# Reading a Nanobody Interface, One Replacement at a Time

The surface in play is a patch of strands and loops on a DUF971 domain-containing protein from an Acidobacteriota bacterium. It is largely nonpolar, with a few charged and polar side chains and plenty of exposed backbone. The binder is a nanobody.

Target: MTESYDRQAPETLALTGDNHVLQINWDDAHVSRHRLDALRAECPCAHCQGHSPEQSLNLTPAQFAGIQLTDMAVVGRYAYNLVFSDGHNTGIYTLKILYELPNSA

Starting binder: QVQLQESGGGLVQAGGSLRLSCAASGRTFSISSMGWFRQAPGKEREFVAAIRSRGGYTNYADSVKGRFTISRDNAKNTVYLQMNSLKPEDTAVYYCAALARDYDGTYKHYWGQGTQVTVSS

A model of the two together, with the target as the first chain:
């Protein structure tokens, strides 16, 4: 697994952009804005990444137009499980992934 | 807004047991996760255990696996932490935490005020 991000949970995780953007307000005043279709396309689970990075499923946000977040739950100190409206629930998004991923909104 | 109230802390001898409770109240659309963190003096707050509302999935810090058990009564919005085989290094303020979704779909972390657990050798 990637290195864990050594920070506390973010202050808030808000659905903005008419429920299409996850905005994360971090404890160091950094703000992340991730479109949900982009987060779904970037899902780190083994299925979505294929067998290797060179052989990934090559998912794009356009394939997930209109996708919604239906649940979010804590996994340990360093991650969230994000559950999407297409039923996909296998992604574990670490704080590091969410913090470092470039804004898409 | 969600309010979290911990109870059940106290002083206990090493090898002993305590059961912490945390009751959630207030208006929210749903509580998706509840759990426990702890903070010893001079240390960073650390994760202890969490339980998901849907499916009852649990996870634990390695330092407490096999000794602590988290459970939830969904009807009462209450989470419990059974702490067995307590060690002096378990001494800390234990904070209940929740991740809750409000009616506009926003998720927020909520924290209790903490309950002291002291394990004497």
């Amino acid at each position: 697994m990637t290195e864990s991000y050594d920070r506390q949970a973010p202050e808030t995780l808000a659905l903005t952009g008419d429920n299409h953007v996850l905005q994360i307000n971090w404890d160091d005043a950094h703000v992340s804005r991730h479109r949900l279709d982009a987060l779904r396309a970037e899902c780190p689970c083994a299925h979505c990444q294929g067998h290797s990075p060179e052989q990934s499923l090559n998912l794009t946000p356009a394939q997930f137009a209109g996708i919604q977040l239906t649940d979010m739950a804590v996994v340990g100190r360093y991650a969230y499980n994000l559950v999407f409206s297409d039923g996909h629930n296998t992604g574990i998004y670490t704080l590091k992934i969410l913090y470092e991923l470039p804004n898409s909104a | 807004q969600v309010q979290l109230q911990e109870s059940g802390g106290g002083l206990v001898q090493a090898g002993g047991s305590l059961r912490l409770s945390c009751a959630a109240s207030g208006r929210t659309f749903s509580i998706s996760s509840m759990g426990w963190f702890r903070q010893a003096p001079g240390k960073e707050r650390e994760f202890v255990a969490a339980i998901r509302s849907r499916g009852g999935y649990t996870n634990y810090a390695d330092s407490v696996k096999g000794r602590f058990t988290i459970s939830r009564d969904n009807a009462k919005n209450t989470v419990y932490l059974q702490m067995n085989s307590l060690k002096p290094e378990d001494t800390a303020v234990y904070y209940c935490a929740a991740l809750a979704r409000d009616y506009d779909g926003t998720y927020k972390h909520y924290w209790g005020q903490g309950t002291q657990v002291t394990v004497s050798s």

Numbering runs sequentially along each chain. The structures are modelled, and every verdict on binding is a computed prediction too; nothing here is measured.

In the starting model, the binder's CDR3 does much of the work. L99 sits against the target's M72, A73, V74 and Y80, while Y107 pairs backbone to backbone with L13. In CDR1, the S32 and S33 side chains hydrogen-bond to the backbone of M72 and V74. In CDR2, R52 forms a salt bridge with D71. Each round below tests one or two replacements on the running best, which at first is this design.

## L99P

Before I put L99P on the order sheet, tell me: does it hurt binding to the target? Yes, predicted binding suffers badly. L99, in CDR3, lies against M72, A73, V74 and Y80 on the target's strands. With proline the model finds no trustworthy placement, so there are no new contacts to read. Proline's stiff, smaller ring is probably a poor stand-in for a flexible, nonpolar leucine. The starting design remains the running best.

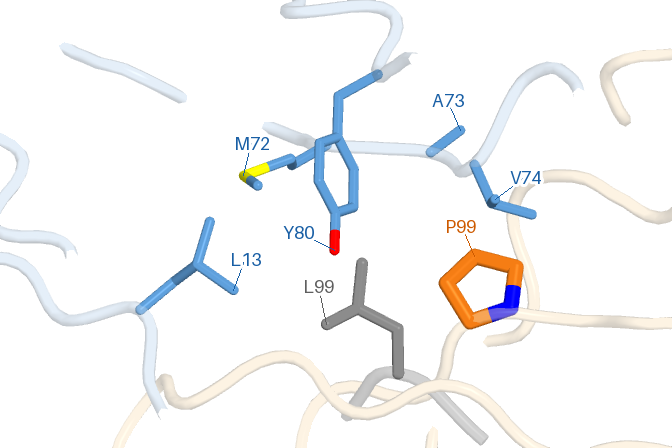
L99P with target residues L13, M72, A73, V74 and Y80; old side chain gray, new one orange, target blue. Only one of the repeated predictions is pictured each time, with dashes for its possible hydrogen bonds; the text follows the consensus of the predictions, so the two can differ.

## S32V and L99H

Is pairing S32V in CDR1 with L99H in CDR3 something I'd regret ordering, binding-wise? Probably; predicted binding gets much worse. S32 gives up a side chain that hydrogen-bonds to M72's backbone, and L99 again loses its leucine. Valine cannot make that hydrogen bond, and histidine is more polar than leucine, so either could plausibly hurt. The pair can't be separated, and the pose is unreliable. Neither is kept.

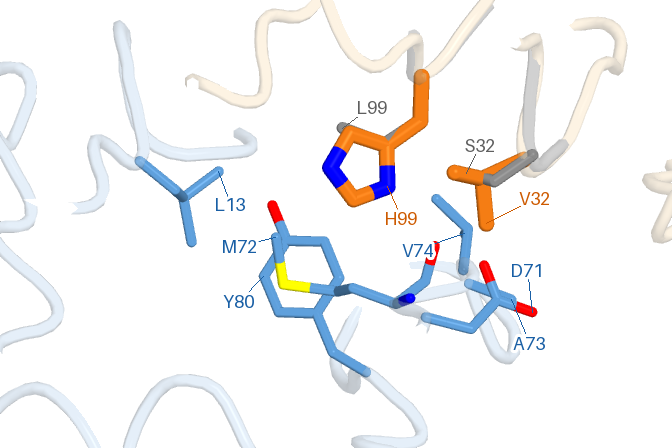
S32V and L99H laid onto the earlier design's pose, near target residues L13, D71, M72, A73, V74 and Y80.

## T106E

I only have budget for variants that improve binding. Does T106E qualify? It doesn't; predicted binding drops sharply. T106 is a CDR3 residue resting on the target's A14. Glutamate is longer and negatively charged, and a charge likely sits uneasily beside that small nonpolar side chain. The model offers no dependable pose to confirm this. The threonine stays.

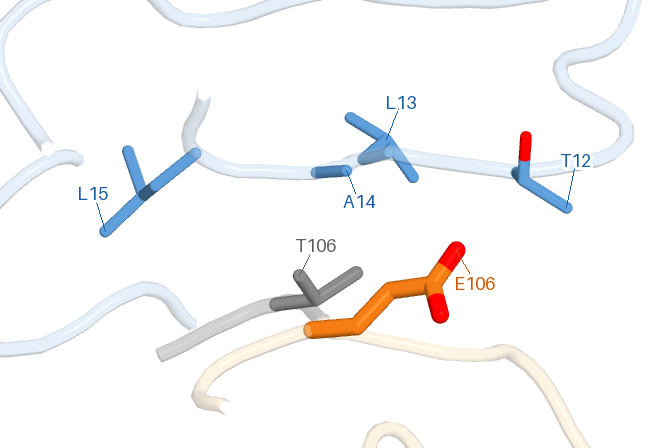
T106E with target residues T12, L13, A14 and L15.

## S32N and Y107W

Before S32N and Y107W go on the order sheet together: do they hurt binding to the target? No, the prediction is that they help. N32 only lightly touches D71 and M72, giving up serine's hydrogen bond. W107 keeps the backbone pairing with L13 and spreads from L13 and M72 onto A14 and L15 as well. Tryptophan's larger aromatic surface may explain the gain, though the pair is untested apart. Both replacements enter the running best.

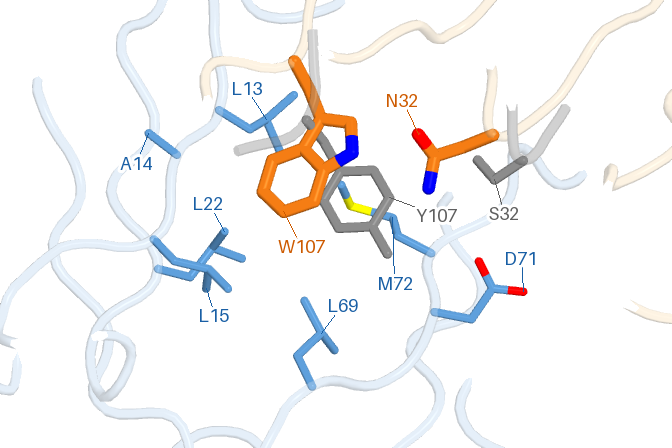
S32N and Y107W with target residues L13, A14, L15, L22, L69, D71 and M72.

## G105N

Would I regret ordering G105N, binding-wise? No, it improves predicted binding. G105, in CDR3, has only slight contact with L13 and A14. N105 pairs backbone to backbone with L15, rests against it, and hydrogen-bonds to N19 in a target loop. Asparagine brings a polar side chain where glycine has none, which probably accounts for the N19 contact. G105N joins the running best.

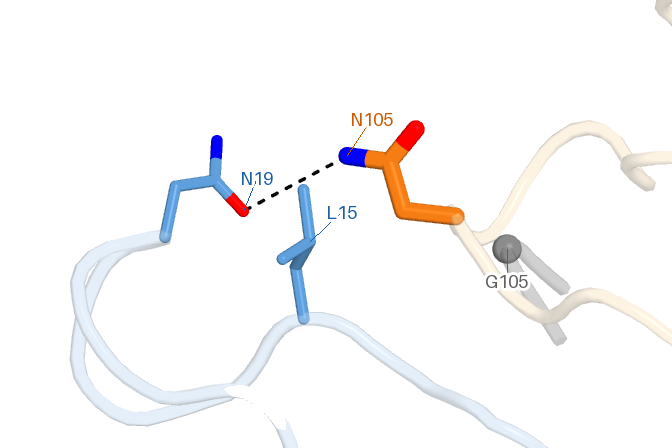
G105N with target residues L15 and N19.

## N59V

With budget only for variants that improve binding, does N59V qualify? It doesn't; predicted binding goes down. N59 sits in CDR2 against the target's V75, and V59 still does. What disappears is elsewhere: the salt bridge between the binder's framework residue E44 and the target's R77. Valine also can't hydrogen-bond through its side chain, but the contacts alone don't settle the cause. N59 stays.

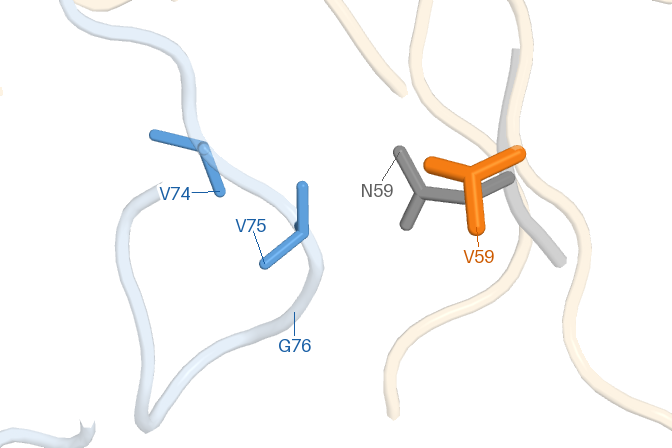
N59V with target residues V74, V75 and G76.

## R52Q and W107L

Before I order R52Q with W107L, tell me: does the pair hurt binding to the target? Yes, and by a large predicted margin. In the running best, R52 of CDR2 packs against A73 and hydrogen-bonds to N81, while W107 covers L13, A14, L15 and M72. Leucine is nonpolar but lacks tryptophan's broad aromatic face, a likely weakness. Still, the pose is unconvincing and the two changes are tangled together. Neither is carried forward.

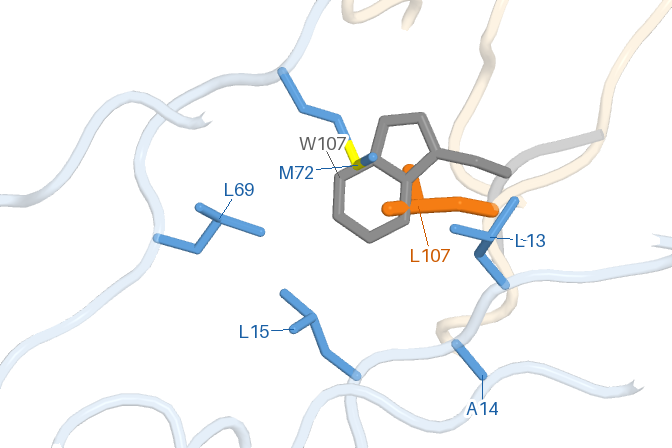
W107L with target residues L13, A14, L15, L69 and M72.

## R52G

Is R52G, which strips that side chain away altogether, something I'd regret ordering? No, predicted binding improves. G52 merely grazes A73, and the E44–R77 salt bridge is lost. Yet its CDR2 neighbors gain: S53 hydrogen-bonds to D71, and Y57 packs against A73 and V75. Perhaps removing the bulky arginine leaves room for them. R52G joins the running best.

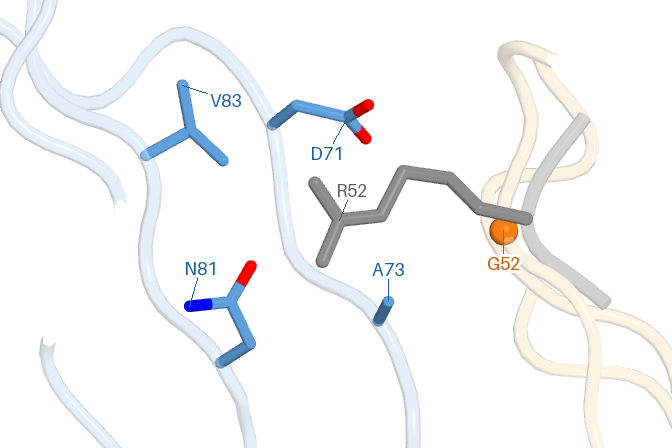
R52G with target residues D71, A73, N81 and V83.

## S33A

My budget covers only variants that improve binding. Does S33A qualify? It doesn't; predicted binding falls steeply. S33, in CDR1, touches A73 and V74, and its side chain hydrogen-bonds to V74's backbone. Alanine is similarly small but has no hydroxyl, so losing that bond is a plausible reason. The model gives no firm pose for A33. Serine remains.

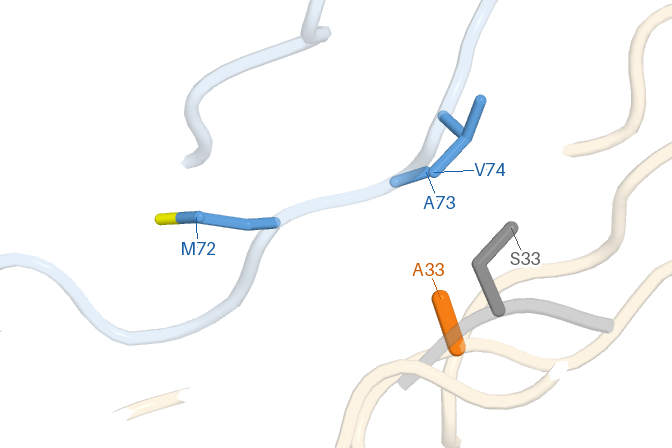
S33A with target residues M72, A73 and V74.

## N32S and N105G

Before N32S and N105G reach the order sheet: does undoing both asparagines hurt binding to the target? Yes, predicted binding suffers greatly. N32 has been hydrogen-bonding to D71; S32 only brushes D71 and M72. G105 loses the backbone pairing with L15 and the hydrogen bond to N19, and nearby T106 no longer packs on A14. Lost polar contacts are a reasonable explanation, but the shares can't be divided. Both asparagines stay.

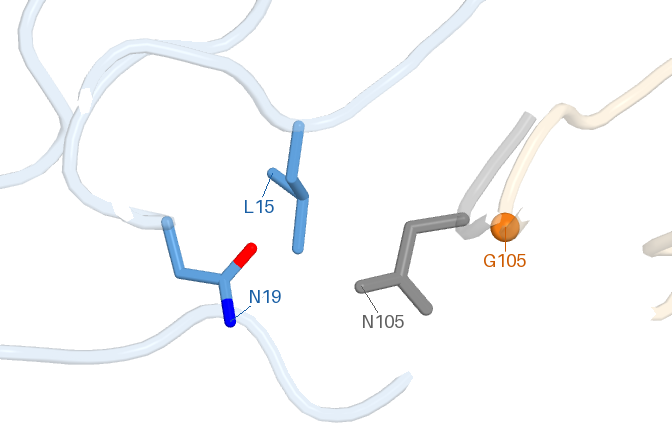
N105G with target residues L15 and N19.

## N32Y

Is N32Y something I'd regret ordering, binding-wise? Probably; predicted binding gets far worse. It replaces the CDR1 asparagine that hydrogen-bonds to D71. Tyrosine is also polar at its tip but much bulkier, and that size may be hard to accommodate. No credible pose emerges to show where it goes. N32 is kept.

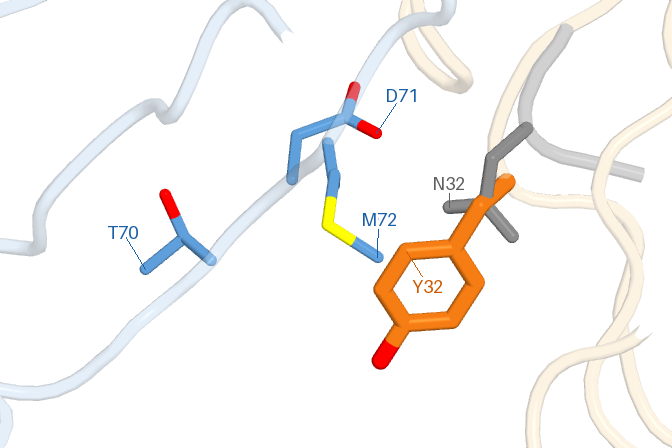
N32Y with target residues T70, D71 and M72.

## S33R and N59G

Do S33R and N59G together qualify for a budget reserved for better binding? They don't; predicted binding drops heavily. S33 hydrogen-bonds to V74's backbone, and the N59 side chain now does so to the backbone of both V74 and G76. Arginine is large and charged, while glycine has no side chain to bond with; either may be at fault. The pose is too uncertain to tell. The running best is unchanged.

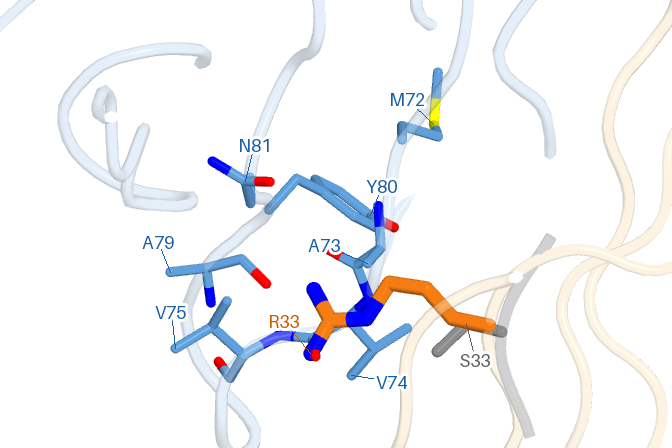
S33R laid onto the earlier design's pose, near target residues M72, A73, V74, V75, A79, Y80 and N81.

## S53Y

Before I put S53Y on the order sheet, tell me: does it hurt binding to the target? Yes, predicted binding weakens. S53, in CDR2, hydrogen-bonds to D71, whereas Y53 holds no steady contact with the target. Y57 also stops packing on A73. Tyrosine's bulk probably suits this spot less than a small hydroxyl side chain. S53 stays.

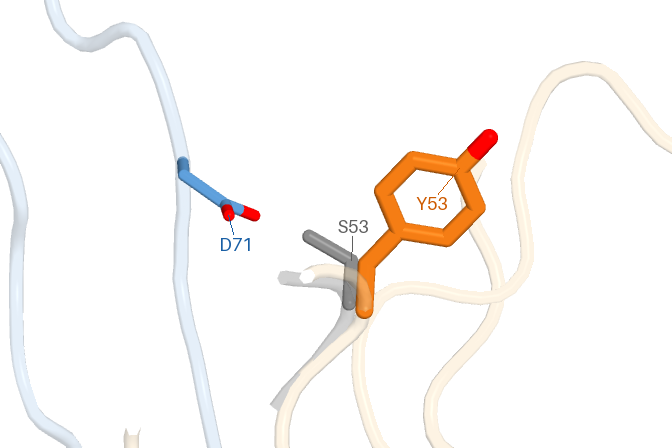
S53Y with target residue D71.

## S33Y and T106K

Would I regret ordering S33Y with T106K? Probably; predicted binding becomes much worse. S33 faces A73 and V74, and T106 packs on T12 and A14. Tyrosine is far larger than serine, and lysine puts a positive charge where threonine has none. Either could be the problem, and without a reliable pose neither can be singled out. Both original residues remain.

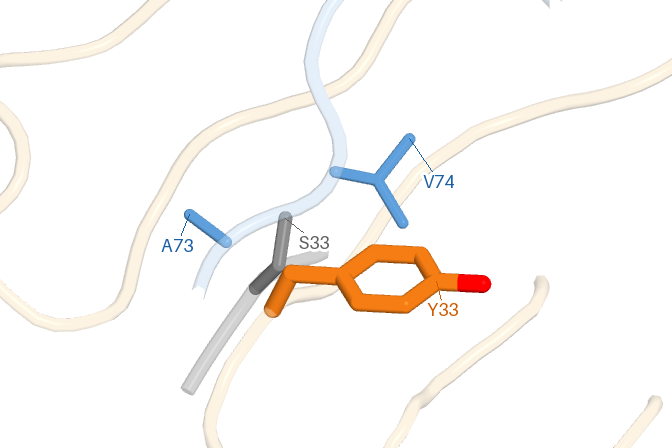
S33Y with target residues A73 and V74.

## N105G and W107F

Does N105G with W107F qualify as an improvement worth my budget? It doesn't; predicted binding falls a long way. G105 again loses its L15 pairing and N19 bond. F107 keeps the backbone pairing with L13 but no longer packs on A14, perhaps because its ring is smaller. Y57 shifts from A73, V75 and N81 to V83 and N89. The blame stays shared, and N105 and W107 stay put.

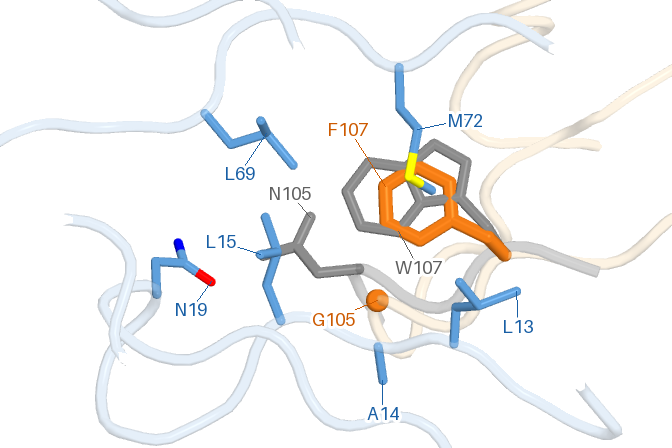
N105G and W107F with target residues L13, A14, L15, N19, L69 and M72.

## A50S

Before A50S goes on the order sheet: does it hurt binding to the target? Yes, predicted binding declines. A50, in CDR2, barely meets V74. S50 gains a hydrogen bond to V74's backbone, but N59 loses its own to V74 and G76. The new hydroxyl may be competing with N59, a poor trade. Alanine stays.

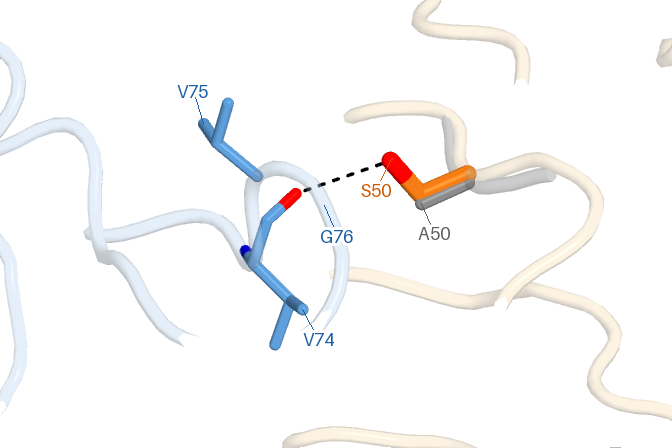
A50S with target residues V74, V75 and G76.

## The overall best

The best design carries S32N, R52G, G105N and Y107W, and is predicted to bind far better than the start.

Final binder: QVQLQESGGGLVQAGGSLRLSCAASGRTFSINSMGWFRQAPGKEREFVAAIGSRGGYTNYADSVKGRFTISRDNAKNTVYLQMNSLKPEDTAVYYCAALARDYDNTWKHYWGQGTQVTVSS

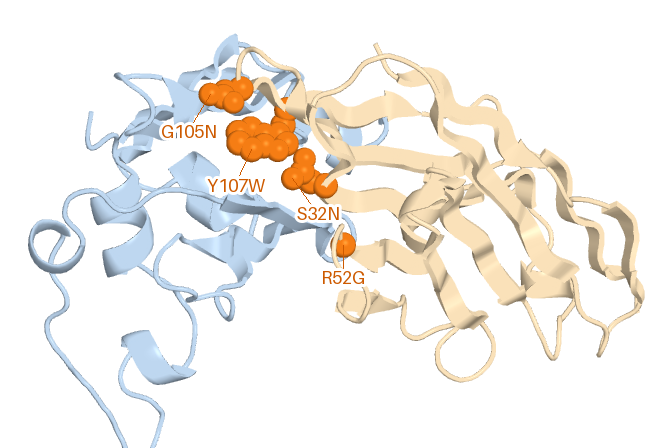
The whole final complex, target pale blue and binder pale orange, with the side chains that differ from the start as orange spheres.

## What this target wants from a binder

The predictions favor a CDR3 that lies along the L13–L15 strand. Position 107 favors a broad aromatic: tryptophan came in with S32N, and leucine and phenylalanine each fell short alongside another change. Position 105 favors asparagine, which reaches N19. Position 99 favors leucine over proline, and probably over histidine, against M72, V74 and Y80. Position 106 favors threonine; glutamate fails alone, lysine only in a pair.

Around D71 and V74, small polar side chains do best. Keep serine at 33, where alanine alone is costly, and serine at 53. Asparagine suits 32, where tyrosine fares badly, though its edge over serine is never isolated. Asparagine at 59 beats valine, and alanine at 50 beats serine.

Avoid bulk at 32 and 53, and be wary of charge at 106. Don't chase every contact, either: at 52, glycine outdoes arginine despite touching less, and a hydrogen bond gained at 50 costs two at 59.